Designing a nanobody against a STAS domain protein

Target, a STAS domain-containing protein from an Actinomycetes bacterium: MDTPAVELVVVDGQPAVRGECDLSSAADIEAFLSAFTGRTVEVDLSGVTFIDSSGLKAFLHARRRDPELRIVEPSAAVERLLRMTGTYDYLVHGTIDEDI

Starting nanobody, 122 residues: QVQLQESGGGSVQAGGSLKLSCAASGRTFRLLSVGWFRQAPGQDREFVATISKDGSTNYADSVKGRFTISRDNAKNTGYLQMNSLKPEDTAVYYCAASWEYLTTRPSDYHYWGQGTQVTVSS

The site has a helical part (target A27, D28, A31, F32, S34, A35 and F36), a strand (target V6 to V10) and the nearby loop residue P4. It is largely nonpolar, with acidic side chains at E7 and D28. At the start, binder R27 and R30 in CDR1 both form salt bridges with target D28. In CDR3, binder W99 rests against target L8 and F32, binder E100 against target V10, and binder H110 against target A35 and F36.

Numbering is sequential along each chain and follows no antibody scheme. Every structure and binding effect described here is a computational prediction, not a measurement. Each round makes substitutions in the best binder so far, the incumbent, and is judged against it.

Round 1. With R27P, the predicted interaction with the target is essentially unaffected. Proline gives up the salt bridge and only grazes target D28, while binder Y111 gains a hydrogen bond to the backbone of target A31. The bridge from this CDR1 position therefore seems dispensable, or at least replaceable. The starting design remains the incumbent.

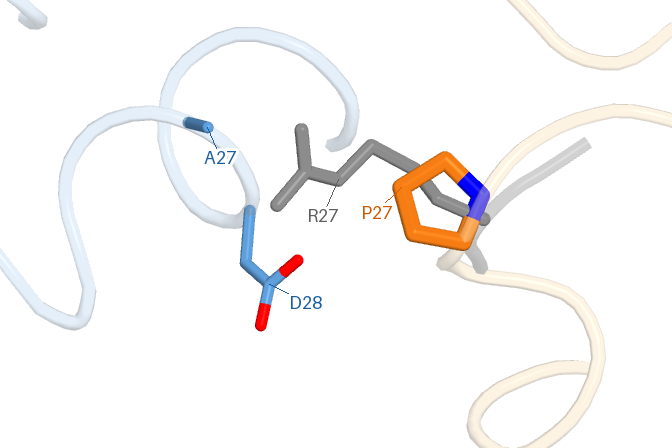
Binder R27P beside target A27 and D28, with the old side chain in gray, the new one in orange and target residues in blue. These views use one predicted model apiece and draw its polar contacts as dashes; a bond that most other predictions lack is treated as absent in the text.

Round 2. Consequence of L31A: weakened binding, as predicted by computation. Binder L31, in CDR1, lightly touches target L8 and D28, and with alanine the complex has no reliable pose. Even this loose contact may need more bulk than a methyl group supplies. The substitution is dropped.

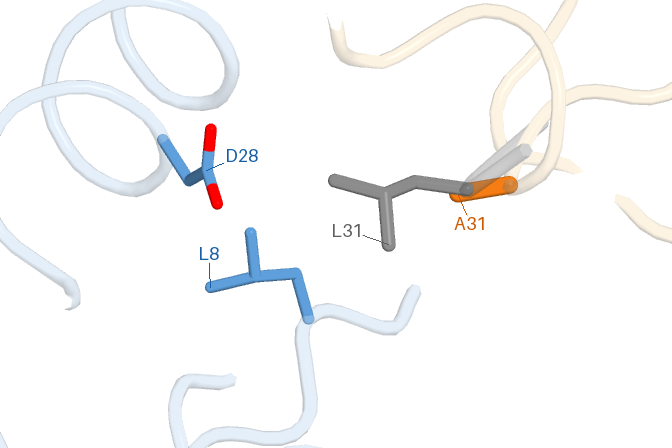
Binder L31A with target L8 and D28.

Round 3. For the R30E+Y101G variant, predicted binding deteriorates. The binder cannot be placed with confidence. Glutamate puts a negative charge where R30 pairs with target D28, so repulsion is a plausible cause. Binder Y101 has no steady target contact, but glycine could loosen CDR3, and the two effects cannot be separated. Neither is kept.

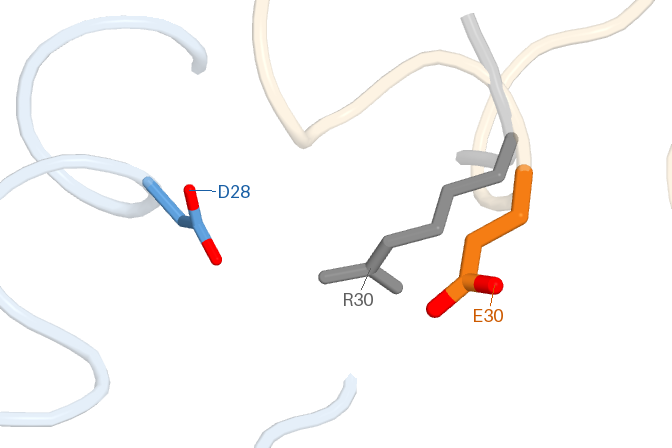
Binder R30E with target D28.

Round 4. Relative to the incumbent, R27N+L31K is predicted to bind worse. No dependable pose emerges. Asparagine cannot reproduce the salt bridge to target D28, and lysine brings a charge to a position near the nonpolar target L8. Since round 1 tolerates losing that bridge, lysine is the likelier culprit, though it is not tested alone. The pair is discarded.

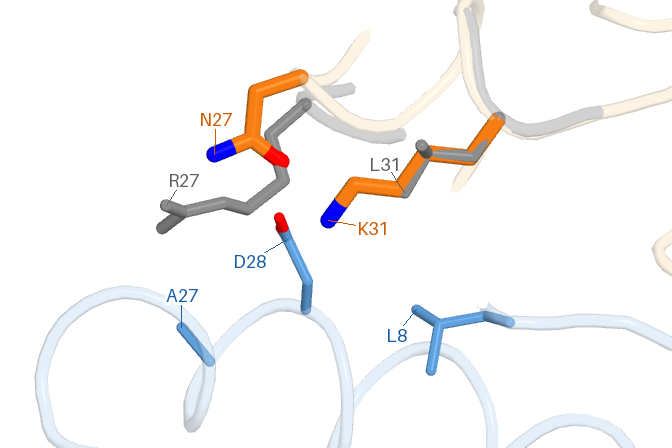
Binder R27N+L31K, laid onto the earlier design's pose, with target L8, A27 and D28.

Round 5. The way I read the prediction, Y101L is a non-event for binding. Neither tyrosine nor leucine at this CDR3 position holds a steady contact with the target, which fits the indifference. The incumbent keeps Y101.

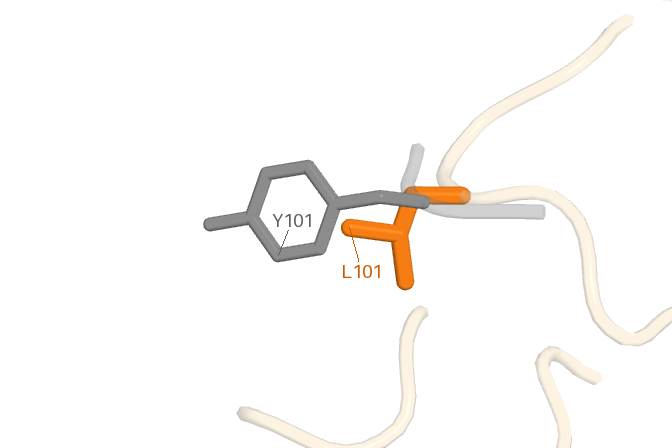
Binder Y101L, with no target residue close enough to be drawn.

Round 6. In silico, T28H+W99I should lower affinity for the target. The variant finds no convincing placement. Binder T28 only brushes target D28 and A31, whereas W99 lays a broad ring system against target L8 and F32. Isoleucine probably cannot cover that surface, although the bulkier histidine in CDR1 may also interfere. Both are left behind.

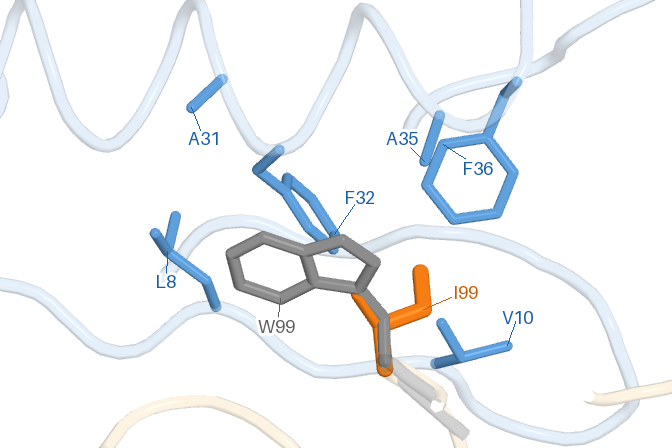
Binder W99I, laid onto the earlier design's pose, with target L8, V10, A31, F32, A35 and F36.

Round 7. With R27H+Y111L, the modelled interaction suffers. The pose is too uncertain to show new contacts. The pair removes the R27 salt bridge to target D28 and a CDR3 aromatic ring that skims target A31 and A35. This round alone cannot apportion the loss, and the incumbent stands.

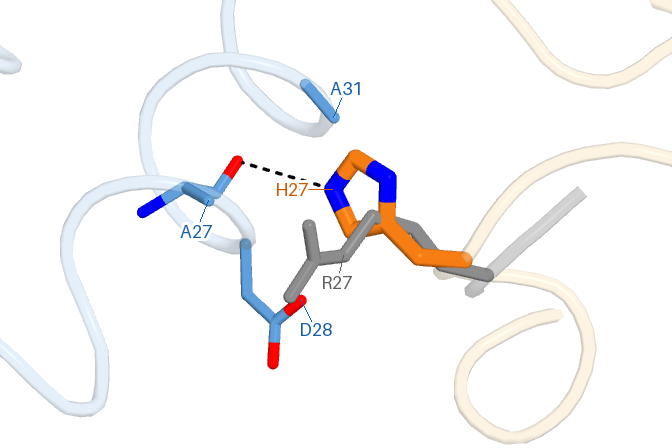
Binder R27H with target A27, D28 and A31.

Round 8. Consequence of R27H alone: strengthened binding in the prediction. In place of the salt bridge, histidine hydrogen-bonds to target D28 and leans against target A27. A compact ring with polar nitrogens seems well suited to an aspartate beside an alanine. The comparison also points to Y111L as the liability in round 7. The H27 design becomes the incumbent.

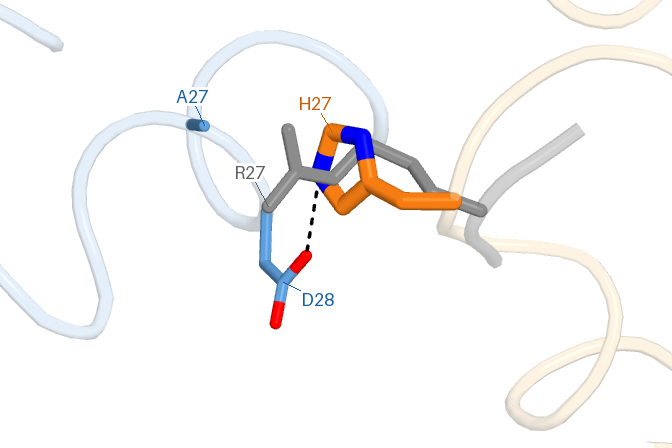
Binder R27H with target A27 and D28.

Round 9. For the H27K+E100L variant, computed binding deteriorates sharply. No trustworthy pose remains. Lysine gives up the ring that meets target A27 and D28, and leucine replaces the glutamate lying against target V10. A lysine near an aspartate and a leuc1ine near a valine both look reasonable on paper, and the contacts do not reveal which does the harm. Neither is carried forward.

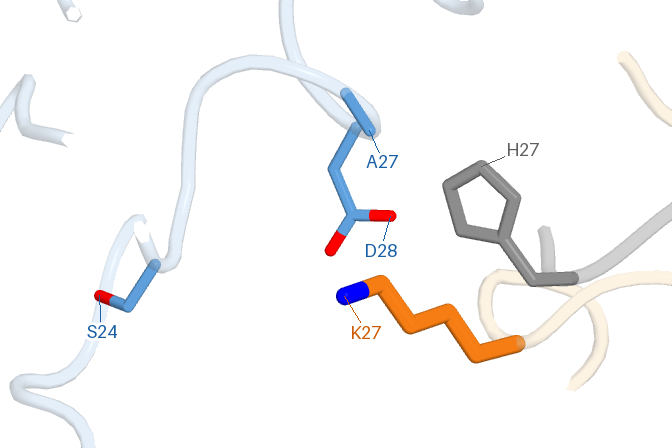
Binder H27K with target S24, A27 and D28.

Round 10. Relative to the incumbent, L31Y+Y111W is expected to bind worse. Binder L31 now sits against target D28, and Y111 lightly touches target A31, S34 and A35. With both side chains enlarged, the binder has no well-defined placement. Either could be responsible, so this is no verdict on each one separately. The incumbent is unchanged.

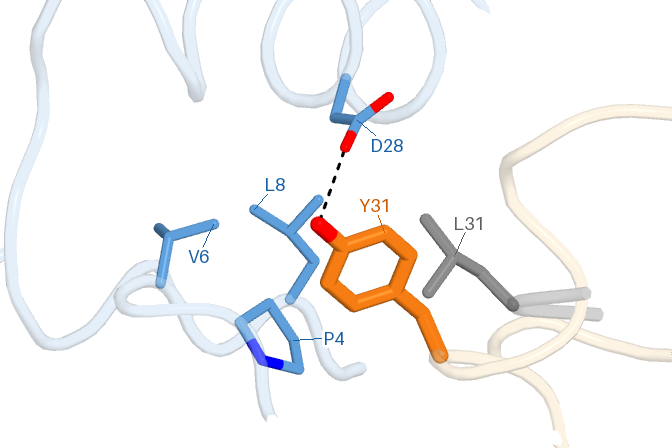
Binder L31Y with target P4, V6, L8 and D28.

Round 11. As I read the model, Y111N is a large loss for binding. A small polar amide replaces the ring, and the pose becomes unreliable. The tyrosine's slight contacts with target A31, S34 and A35 hardly explain so large an effect. It may instead support the shape of CDR3. Y111 stays.

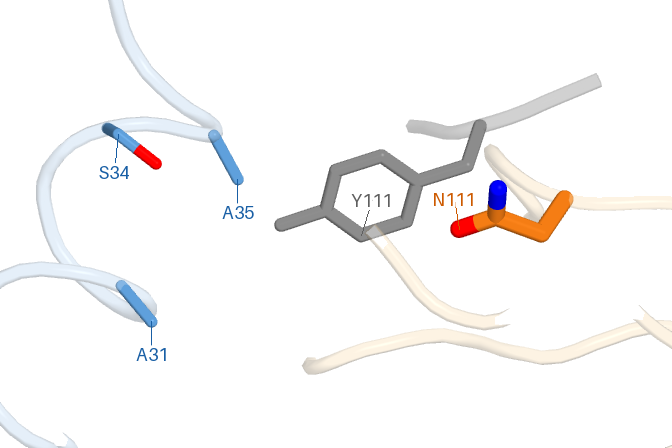
Binder Y111N with target A31, S34 and A35.

Round 12. In silico, Y111I should greatly lower affinity. Again there is no credible pose, so nonpolar character alone does not stand in for tyrosine by the target helix. Variants with leucine, tryptophan, asparagine and isoleucine here all fare worse, which suggests a need for tyrosine's particular shape or its hydroxyl. The incumbent retains it.

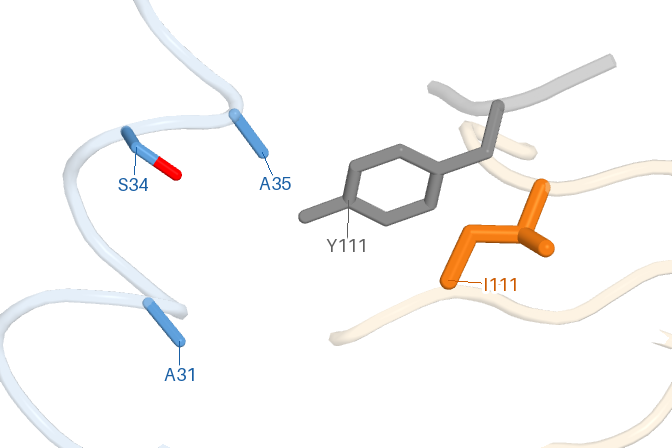
Binder Y111I with target A31, S34 and A35.

Round 13. With T28V+L31F, the predicted interaction benefits. Binder V28 settles against target D28, which threonine only brushes. Binder F31 keeps the leucine's contact with target D28 and also reaches target P4, V6 and L8, spanning helix and strand. In CDR2, binder K53 gains a salt bridge with target E7. The wider nonpolar coverage is an attractive explanation, but credit belongs to the pair, and both enter the incumbent.

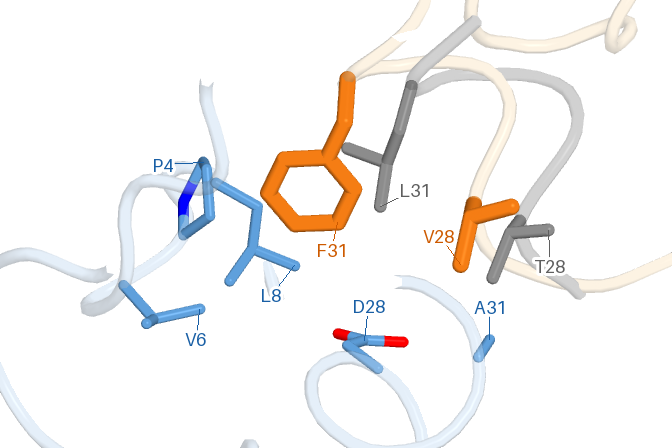
Binder T28V+L31F with target P4, V6, L8, D28 and A31.

Round 14. Consequence of F31Y+E100S: stronger predicted binding. Tyrosine keeps the ring against target V6, L8 and D28 and adds a hydrogen bond to D28, though the P4 contact lapses. Serine withdraws to a faint touch on target V10, while binder W99 gains contact with V10 and binder H110 with target F36. The smaller side chain may make room for the tryptophan, but neither substitution is isolated. Both are carried forward.

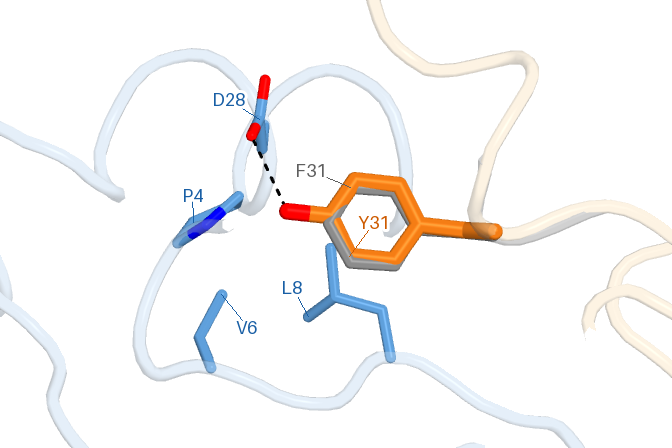
Binder F31Y with target P4, V6, L8 and D28.

Round 15. For the Y31L variant, modelled binding deteriorates severely. Leucine still meets target D28 but loses the hydrogen bond and the reach to target V6 and L8. The damage spreads: binder K53 loses its bridge to target E7, and binder W99 loses both its packing and a backbone-to-backbone hydrogen bond with target V10. Tyrosine appears to seat the whole binder against the strand, which also casts suspicion on Y111W in round 10. Y31 is kept.

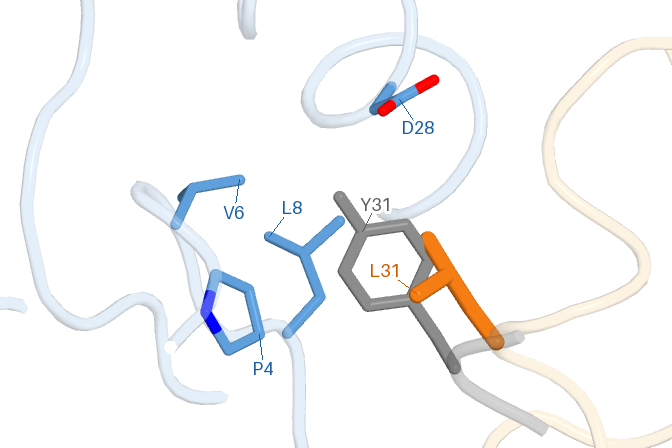
Binder Y31L with target P4, V6, L8 and D28.

Round 16. Relative to the incumbent, K53R is predicted to bind better. The salt bridge with target E7 gives way to a hydrogen bond to the backbone of target L8 and packing against target V9. The charge is unchanged, so the gain presumably comes from arginine's longer reach and flat, hydrogen-bonding tip, which suit an exposed strand. The R53 design is the new incumbent.

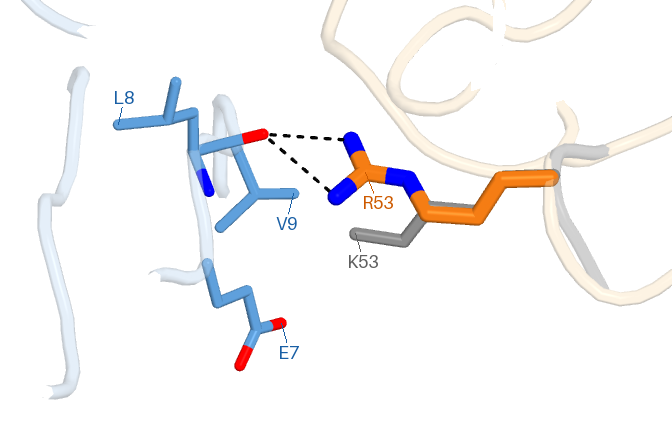
Binder K53R with target E7, L8 and V9.

Round 17. The way I see the prediction, Y31L on the R53 background is a major loss for binding. Tyrosine here contacts target P4, V6, L8 and D28 and hydrogen-bonds to D28, whereas leucine keeps only the packing against D28. Binder H27 loses its packing with target D28, binder R53 leaves target V9, and the backbone hydrogen bond between binder W99 and target V10 disappears. A new contact between binder H110 and target A35 does not compensate. The incumbent keeps Y31.

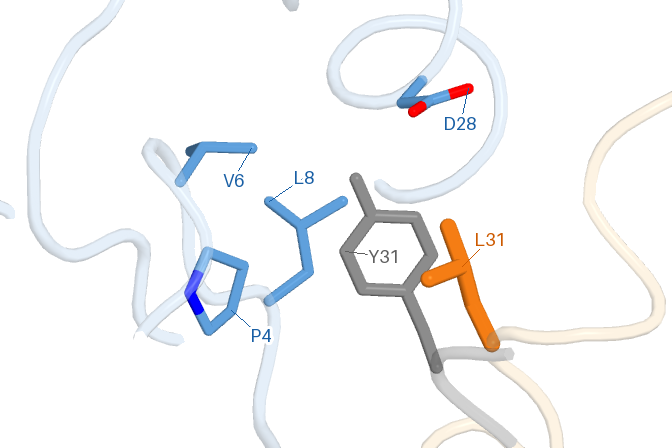
Binder Y31L with target P4, V6, L8 and D28.

Round 18. In silico, V28N should lower affinity substantially. Asparagine trades valine's packing against target D28 for a hydrogen bond. Binder H27 also loses its packing there, although binder W99 gains contact with target F36. With several binder residues already bonding to that aspartate, a snug fit may be worth more than another polar partner. V28 is retained.

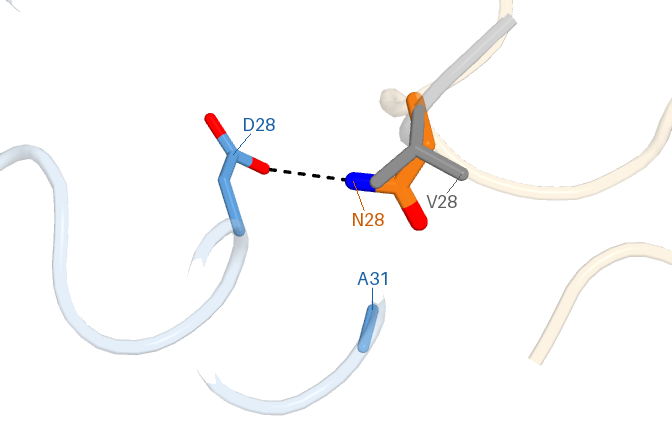
Binder V28N with target D28 and A31.

The best design overall is the incumbent from round 16, carrying R27H+T28V+L31Y+K53R+E100S. It is predicted to bind far better than the start, with a confidently modelled interface.

Final sequence: QVQLQESGGGSVQAGGSLKLSCAASGHVFRYLSVGWFRQAPGQDREFVATISRDGSTNYADSVKGRFTISRDNAKNTGYLQMNSLKPEDTAVYYCAASWSYLTTRPSDYHYWGQGTQVTVSS

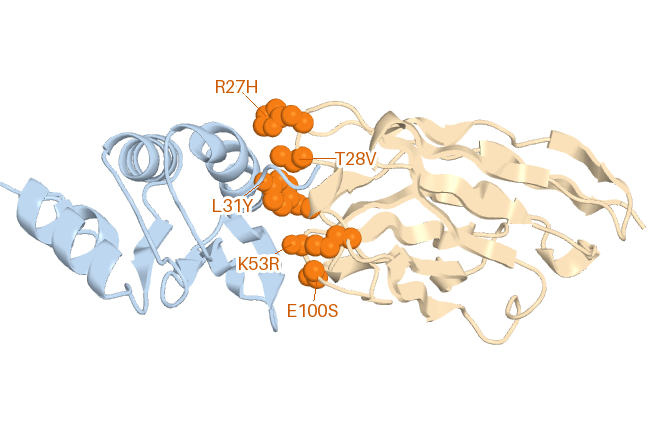
The whole final complex, with the target in pale blue, the binder in pale orange and the side chains that differ from the start as orange spheres.

What does this target want? The predictions favor a CDR1 that surrounds target D28 with complementary side chains: histidine at binder 27 to hydrogen-bond and also cover target A27, a compact nonpolar valine at 28, and arginine at 30 for a salt bridge. At binder 31 they favor tyrosine, the best-supported choice, whose ring reaches target P4, V6 and L8 while it hydrogen-bonds to D28.

Along the strand, they favor arginine at binder 53, meeting the target L8 backbone and V9. Binder W99 covers target L8, V10 and F32 and pairs its backbone with V10, and binder H110 rests on target F36. Serine is accommodated at binder 100, and position 101 accepts tyrosine or leucine.

The predictions argue against leucine or alanine at binder 31, asparagine at 28, and replacing Y111, however slight its contacts look. An acid at binder 30 and a smaller residue at 99 are also suspect, though each is seen only alongside another substitution.